# Reading an antibody interface through its substitutions

The target is a metal-sensitive transcriptional regulator from Pseudomonadota: MSNPCHKKHLVKLNRVTGQVEAIKRMIDDQRYCVDIITQIKAARSALKSIELSILETHMQSCLEKSCQANSKEVLEQRIAEIMKLLRKYQ

The starting binder is an antibody Fv: VH: EVQLVQSGAEVKKPGSSVKVSCKASGGIFKKYIISWVRQAPGQGLEWMGAITGLYNFPNYAQKFQGRVTITADESTSTAYMELSSLRSEDTAVYYCARSDYGGFYFDYWGQGTLVTVSS VL: NFMLTQPHSVSESPGKTVTISCTRSSGSINAQPVQWYQQRPGSAPTTVIYENRRRFSGVPDRFSGSIDSSSNSASLTISGLKTEDEADYYCQSYDQSIEEEVFGGGTKLTVL

The two are predicted to dock like this:
Amino acid sequence: MSNPCHKKHLVKLNRVTGQVEAIKRMIDDQRYCVDIITQIKAARSALKSIELSILETHMQSCLEKSCQANSKEVLEQRIAEIMKLLRKYQ
Amino acid sequence: EVQLVQSGAEVKKPGSSVKVSCKASGGIFKKYIISWVRQAPGQGLEWMGAITGLYNFPNYAQKFQGRVTITADESTSTAYMELSSLRSEDTAVYYCARSDYGGFYFDYWGQGTLVTVSS
Amino acid sequence: NFMLTQPHSVSESPGKTVTISCTRSSGSINAQPVQWYQQRPGSAPTTVIYENRRRFSGVPDRFSGSIDSSSNSASLTISGLKTEDEADYYCQSYDQSIEEEVFGGGTKLTVL
């Protein structure tokens, strides 16, 4: 029951780090508030995309393990877990 | 000094593949993003994809998905771009370009590699 | 998906000022930072402006970048135009929805 590797998502997270640093520079430059807010919203959207990618990686791992287990009880448990996660992060 | 040195010009037949190399020197290769950008004769710049040396995870433009493979070898500080199923429309100069941590802009560019696809 | 549209060419006399536009077709020009690259004939591109208005190292202060939200565009302005400024200029930004870098079509600057 080990967690899958999520290192592939670090590329997008590194870009979000750069976006946050750019927002700090915009504030130092006294940029118009709507421009700053627009960049903040872009960073939020990027984080949401990463969240969904992490969930997808986990769900793929659960499905792969369920196929290998060859057990109806394990498959049903994994499906229930996936449905619970989907409802939580909709 | 930071330098991106690309492999030499190539002439290829339609249907074949080409693999272009980009050797980075004067920096810590794994901390940077290497992008591949091409330019057909008389045309503009077109981004093909990128790879992060630290994580070795490529990202491809949708246009090239399925035909391009981007890889990196940290031990030689070299990135590679392989384009398959070549057509005459793939005749272009292929550039590698480096992005700093965070990936916002290209700070250094390779000299370019001309790939000519002709029968 | 968005496109960045630039004029095909612009021209101006030495010592004058030229502005090259870069218009984003959908979504806000402010959503992602805009970069500008210079490409002289036969050479690789070099970086002029990043993050809308920041000059890259070694770029003269007569090069400047700006954003106009009302026209949904970025601009590169070159004042005190010199013959060595004759080149192709490309704007670039990031399309977060498809995770791709997007270049404008390029503008040929002629210094007459």
């Amino acid at each position: 029951m080990s967690n899958p590797c999520h290192k592939k998502h670090l590329v997008k997270l590194n870009r979000v780090t750069g976006q946050v640093e750019a927002i700090k520079r915009m504030i130092d430059d006294q940029r118009y508030c709507v421009d700053i807010i627009t960049q903040i919203k872009a960073a939020r959207s990027a984080l949401k995309s990463i969240e969904l990618s992490i969930l997808e990686t986990h769900m793929q791992s659960c499905l792969e393990k369920s196929c290998q287990a060859n057990s109806k009880e394990v498959l049903e448990q994994r499906i229930a877990e996936i449905m619970k996660l989907l409802r939580k992060y909709q | 000094e930071v330098q991106l040195v690309q492999s030499g010009a190539e002439v290829k037949k339609p249907g074949s593949s080409v693999k272009v190399s980009c050797k980075a020197s004067g920096g810590i290769f794994k901390k940077y993003i290497i992008s591949w950008v091409r330019q057909a004769p008389g045309q503009g710049l077109e981004w093909m994809g990128a790879i992060t040396g630290l994580y070795n995870f490529p990202n491809y433009a949708q246009k090239f998905q399925g035909r391009v493979t981007i890889t990196a070898d940290e031990s030689t500080s070299t990135a590679y771009m392989e384009l398959s199923s070549l057509r005459s429309e793939d005749t272009a100069v292929y550039y590698c370009a480096r992005s700093d941590y965070g990936g916002f802009y290209f700070d250094y560019w390779g000299q370019g590699t001309l790939v000519t696809v002709s029968s | 998906n968005f496109m960045l549209t630039q004029p095909h060419s612009v021209s101006e006399s030495p010592g004058k000022t030229v502005t090259i536009s870069c218009t984003r077709s959908s979504g806000s020009i402010n959503a992602q930072p805009v970069q500008w690259y210079q490409q002289r004939p036969g050479s690789a591109p070099t970086t002029v402006i990043y993050e809308n208005r920041r000059r890259f190292s070694g770029v003269p202060d007569r090069f400047s970048g700006s954003i106009d939200s009302s026209s949904n565009s970025a601009s590169l302005t070159i004042s005190g135009l010199k013959t060595e400024d004759e080149a192709d200029y490309y704007c670039q930004s990031y399309d977060q929805s498809i995770e791709e870098e997007v270049f404008g079509g390029g503008t040929k600057l002629t210094v007459l």

The site is mostly helical. The heavy chain lies along the target from K7 to A22, while the light chain reaches K12, R15 and Q19, the charged patch of R25, D29 and R31, and the stretch from D35 to A46. Binder residues carry H: (heavy) or L: (light), target residues have no prefix, and numbering is sequential along each chain.

All structures and effects on binding described here are computed predictions, not laboratory measurements.

## 1. L:R54D

Problem: In CDR-L2, L:R54 forms a salt bridge with D29 but rests against the similarly charged R25. What does reversing its charge do?

Solution: Predicted binding is weaker, and the start remains the running best. The variant cannot be placed reliably on the target, so losing the attraction to D29 is only a possible explanation.

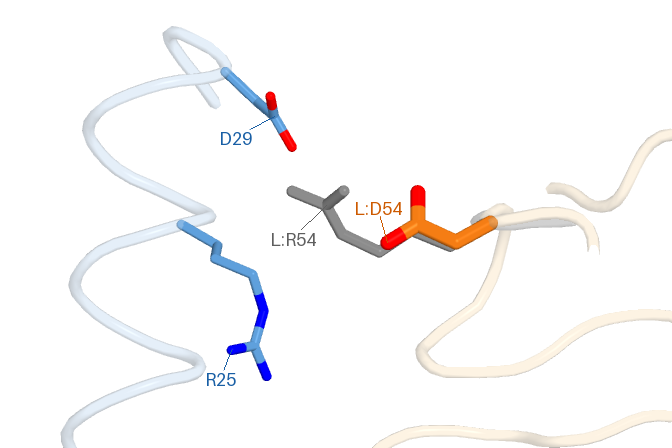
L:R54D beside R25 and D29, with the old side chain gray, the new one orange and target residues blue. The close-ups each come from a single predicted structure, whose polar contacts are dashed; the description keeps to bonds found in a majority of the models.

## 2. L:Q32D

Problem: L:Q32 in CDR-L1 hydrogen-bonds to R15. How does a negatively charged partner compare?

Solution: Predicted binding is essentially unchanged, so glutamine stays. Aspartate makes a salt bridge with R15, but the hydrogen bonds from H:Y55 to N14 and L:Q96 to S45 disappear, perhaps cancelling the gain.

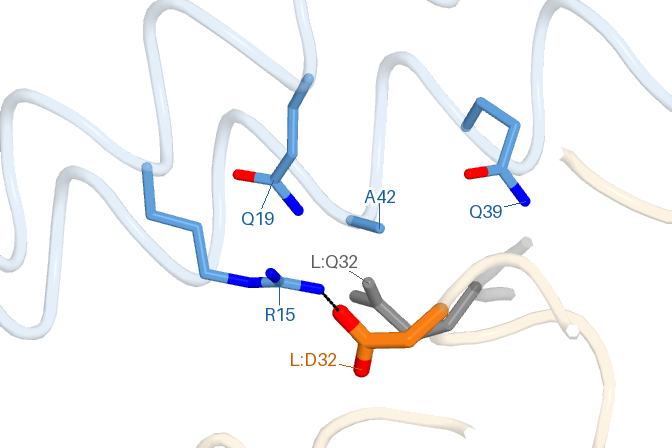
L:Q32D with target residues R15, Q19, Q39 and A42.

## 3. H:Y101L

Problem: H:Y101 in CDR-H3 lies against N14 and hydrogen-bonds to it. What happens with leucine?

Solution: The variant comes out ahead in the prediction and becomes the running best. Leucine keeps the packing without the hydrogen bond, suggesting that the bond is dispensable. The contacts alone do not explain the improvement.

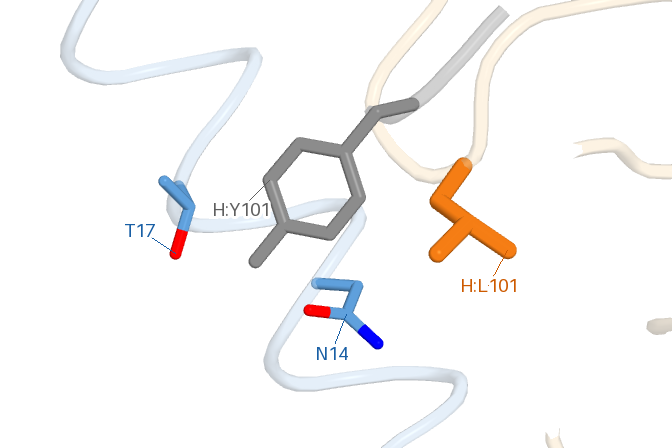
H:Y101L with target residues N14 and T17.

## 4. L:N30A

Problem: In the running best, L:N30 of CDR-L1 touches T38, and its backbone hydrogen-bonds to Q39. What follows from trimming it to alanine?

Solution: Predicted binding is stronger, and the substitution is carried forward. Alanine sits against D35 and T38, giving up the Q39 bond. Framework residue L:S69 gains a hydrogen bond to D35, as does L:Q96 to the backbone of A42, while H:Y55 loses its bond to N14. A smaller side chain may let the light chain settle more snugly.

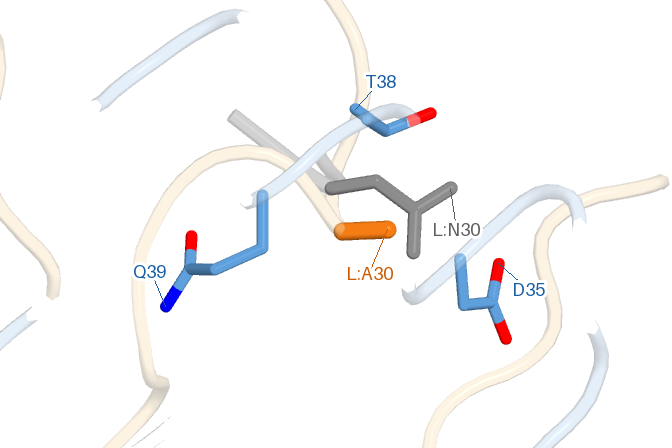
L:N30A with target residues D35, T38 and Q39.

## 5. H:G102N

Problem: H:G102 in CDR-H3 only grazes N14, R15 and G18. Does giving it a side chain matter?

Solution: Asparagine is predicted to be tolerated, but is not kept. It reaches T17, a contact that apparently adds little.

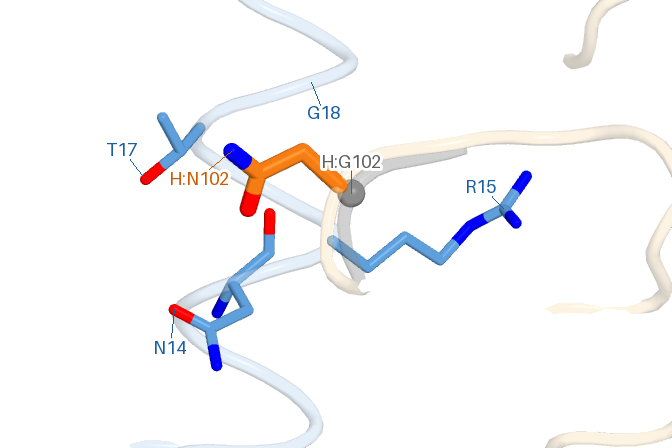
H:G102N with target residues N14, R15, T17 and G18.

## 6. H:L101I

Problem: H:L101 rests on N14. How does its isomer, branched closer to the backbone, fare?

Solution: The two come out about level in the prediction, and leucine stays. Isoleucine also packs against N14, so the exact branching seems unimportant.

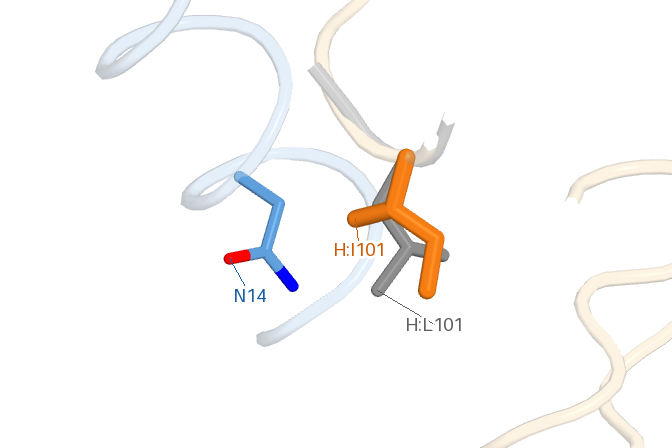
H:L101I with target residue N14.

## 7. L:I98T

Problem: L:I98 in CDR-L3 has no lasting contact with the target. What does a smaller, polar residue do here?

Solution: Predicted binding is about the same, and isoleucine is retained. Threonine makes no consistent contact either, which probably explains the indifference, although H:Y55 regains its hydrogen bond to N14.

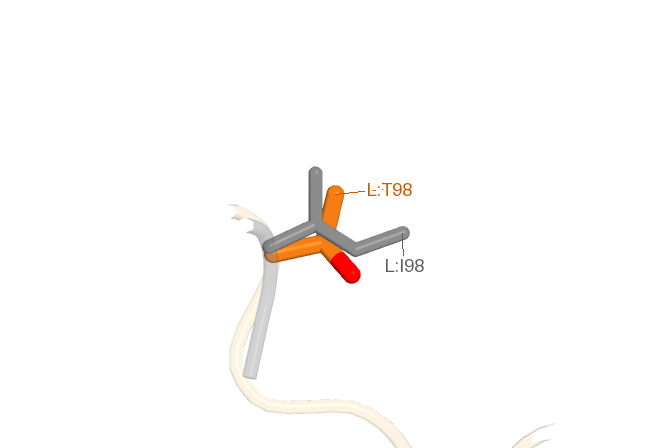
L:I98T, with no target residue near enough to be drawn.

## 8. L:A30L

Problem: L:A30 touches D35 and T38. What comes of offering them a larger hydrophobic surface?

Solution: This variant is expected to be a weaker binder, so alanine stays. Leucine meets T38 and restores the backbone bond to Q39, but neither it nor L:S69 holds D35. H:Y55 gains packing on V11 and its bond to N14. Since both leucine and asparagine trail alanine, small size is probably what suits this position.

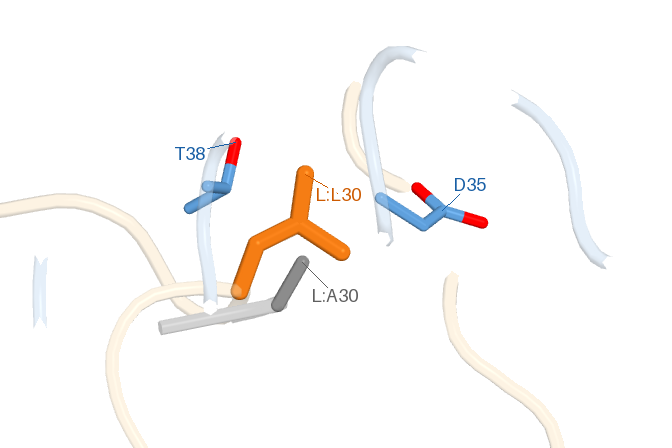
L:A30L with target residues D35 and T38.

## 9. H:F104L and L:N52A

Problem: H:F104 in CDR-H3 covers R15, G18, Q19 and A22, while L:N52 in CDR-L2 just brushes R31. What if both shrink?

Solution: Predicted binding is improved, and both substitutions join the running best. H:L104 keeps R15, G18 and Q19 but leaves A22, and L:A52 still hardly reaches R31. Elsewhere, the L:A31 backbone hydrogen-bonds to Q19, L:P33 meets Q39, and H:Y55 bonds to N14. Less bulk may let CDR-L1 approach the target, but neither substitution can be credited separately.

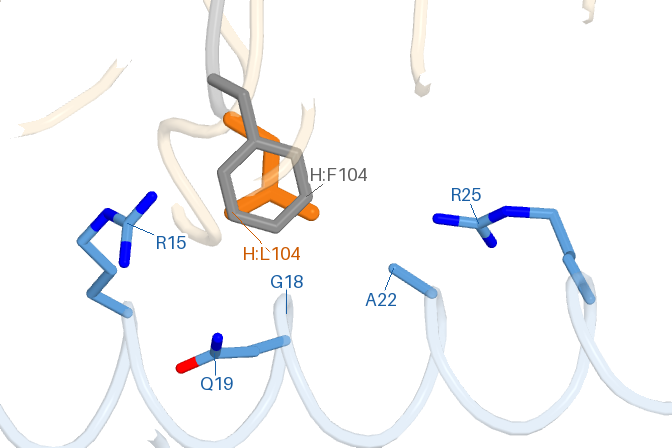
H:F104L with target residues R15, G18, Q19, A22 and R25.

## 10. L:Y94F

Problem: L:Y94 in CDR-L3 lies against R15. What is the effect of removing its hydroxyl?

Solution: The prediction shows no clear change, and tyrosine remains. Phenylalanine also contacts R15, suggesting that the ring supplies the packing.

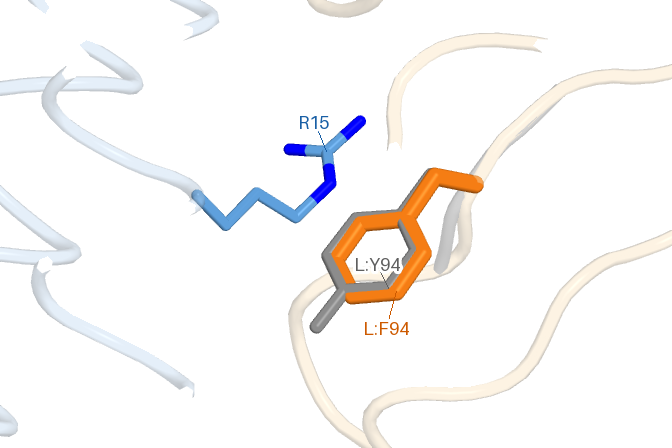
L:Y94F with target residue R15.

## 11. L:E51A and L:Y94N

Problem: L:E51 in CDR-L2 touches A22 and forms a salt bridge with R25, while L:Y94 leans on R15. How do alanine and asparagine serve in their places?

Solution: The variant comes out far behind in the prediction and is dropped. Its modelled placement is too uncertain for contacts to be read. Removing the negative charge, the aromatic ring or both could be responsible.

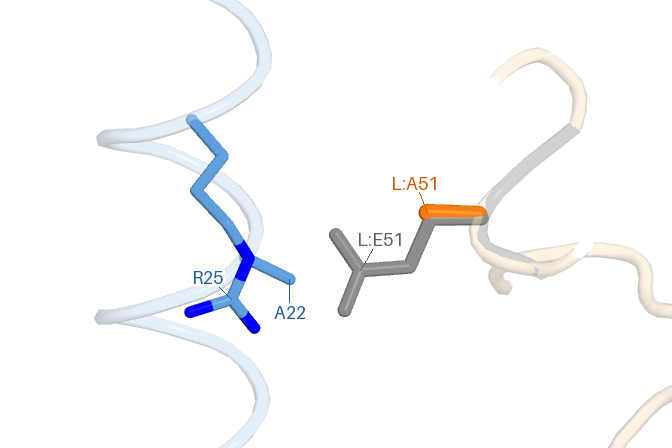
L:E51A with target residues A22 and R25, the variant laid onto the earlier design's pose.

## 12. L:E99W

Problem: L:E99 in CDR-L3 packs against K12 and pairs with its charge. What does a large, neutral ring do instead?

Solution: Tryptophan is predicted to be tolerated, without displacing glutamate from the running best. It touches K12, A46 and I50, but the salt bridge goes, along with H:L101 packing on N14 and the L:Q96 bond to S45. Added hydrophobic contact may roughly offset these losses.

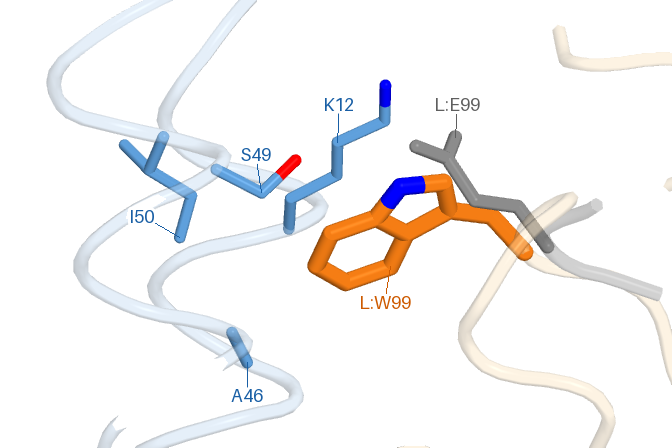
L:E99W with target residues K12, A46, S49 and I50.

## 13. H:G103P and L:R54S

Problem: H:G103 in CDR-H3 now only skims R15, while L:R54 lies against R25 and pairs with D29. What results from stiffening the first and shortening the second?

Solution: Together they are predicted to be damaging, and neither is kept. Proline presses against R15, while serine makes no steady contact. Hydrogen bonds form from L:R53 to the D29 backbone and from L:Q96 to Q19, but those from L:A31 to Q19 and L:Q96 to S45 vanish, and H:F57 leaves V11. Losing the D29 salt bridge would fit both this result and L:R54D, though proline may contribute.

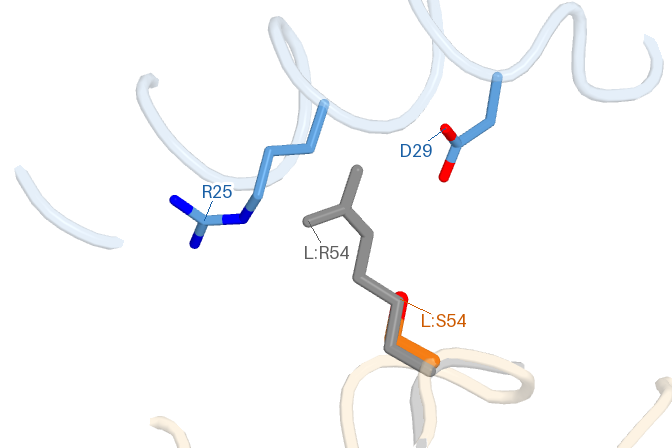
L:R54S with target residues R25 and D29.

## 14. H:F57W

Problem: H:F57 in CDR-H2 spans K7, K8 and V11. How does a bigger ring compare?

Solution: Predicted binding is practically unchanged, so phenylalanine stays. Tryptophan keeps K7 and K8 but loses V11, and its extra surface seems to bring no net benefit.

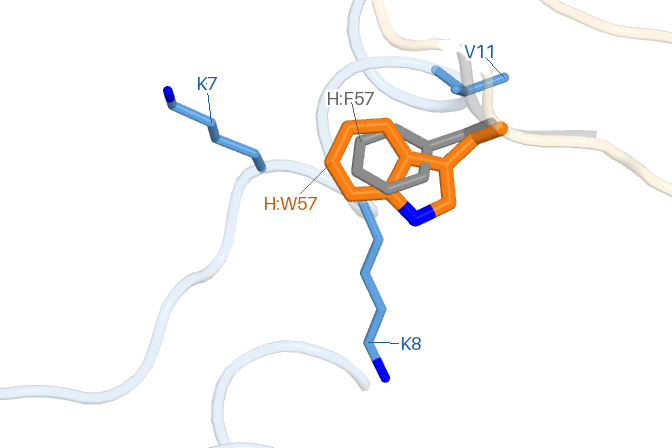
H:F57W with target residues K7, K8 and V11.

## 15. L:R53K

Problem: L:R53 in CDR-L2 rests against R31, bringing positive charges together. Does lysine alter the picture?

Solution: The variant is expected to bind about equally well, and arginine is retained. Lysine still touches R31 and carries the same charge, so any repulsion presumably persists.

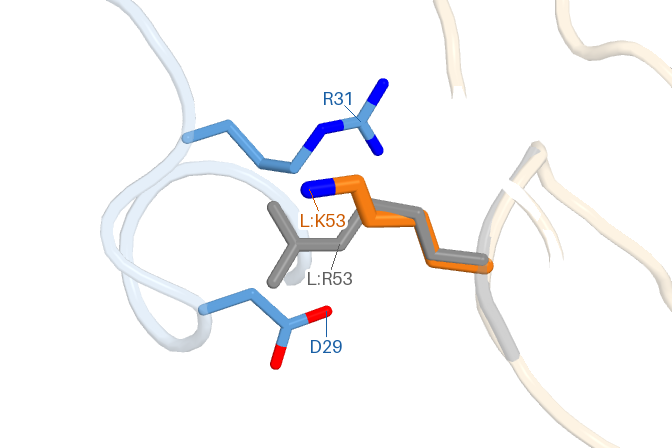
L:R53K with target residues D29 and R31.

## What this target wants

The overall best design carries H:Y101L, H:F104L, L:N30A and L:N52A: VH: EVQLVQSGAEVKKPGSSVKVSCKASGGIFKKYIISWVRQAPGQGLEWMGAITGLYNFPNYAQKFQGRVTITADESTSTAYMELSSLRSEDTAVYYCARSDLGGLYFDYWGQGTLVTVSS VL: NFMLTQPHSVSESPGKTVTISCTRSSGSIAAQPVQWYQQRPGSAPTTVIYEARRRFSGVPDRFSGSIDSSSNSASLTISGLKTEDEADYYCQSYDQSIEEEVFGGGTKLTVL

It comes out far ahead of the start in the prediction, and its interface is modelled with moderate confidence.

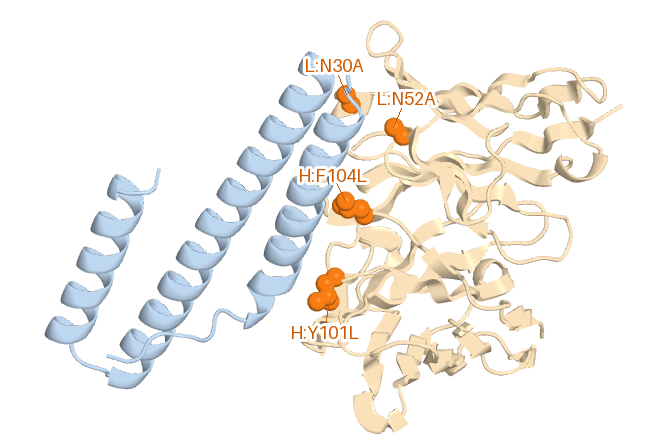
The whole final complex, with the target pale blue, the binder pale orange and side chains that differ from the start as orange spheres.

The predictions favor modest side chains against the helices: alanine at L:30 facing D35 and T38, and leucine or isoleucine at H:101 against N14. Leucine at H:104, over R15, G18 and Q19, is favored in combination with alanine at L:52.

Aromatic rings pack along the target's long basic side chains, with tyrosine or phenylalanine at L:94 against R15, and phenylalanine or tryptophan at H:57 against K7 and K8. H:Y55, L:Q32, L:S69 and L:Q96 supply hydrogen bonds. The models also favor keeping an acid at L:51 for R25 and arginine at L:54 for D29, whereas L:99 can trade its salt bridge for broader packing.

The predictions argue against bulk at L:30, an acid at L:54, serine there combined with proline at H:103, and above all the joint removal of the L:51 charge and the L:94 ring.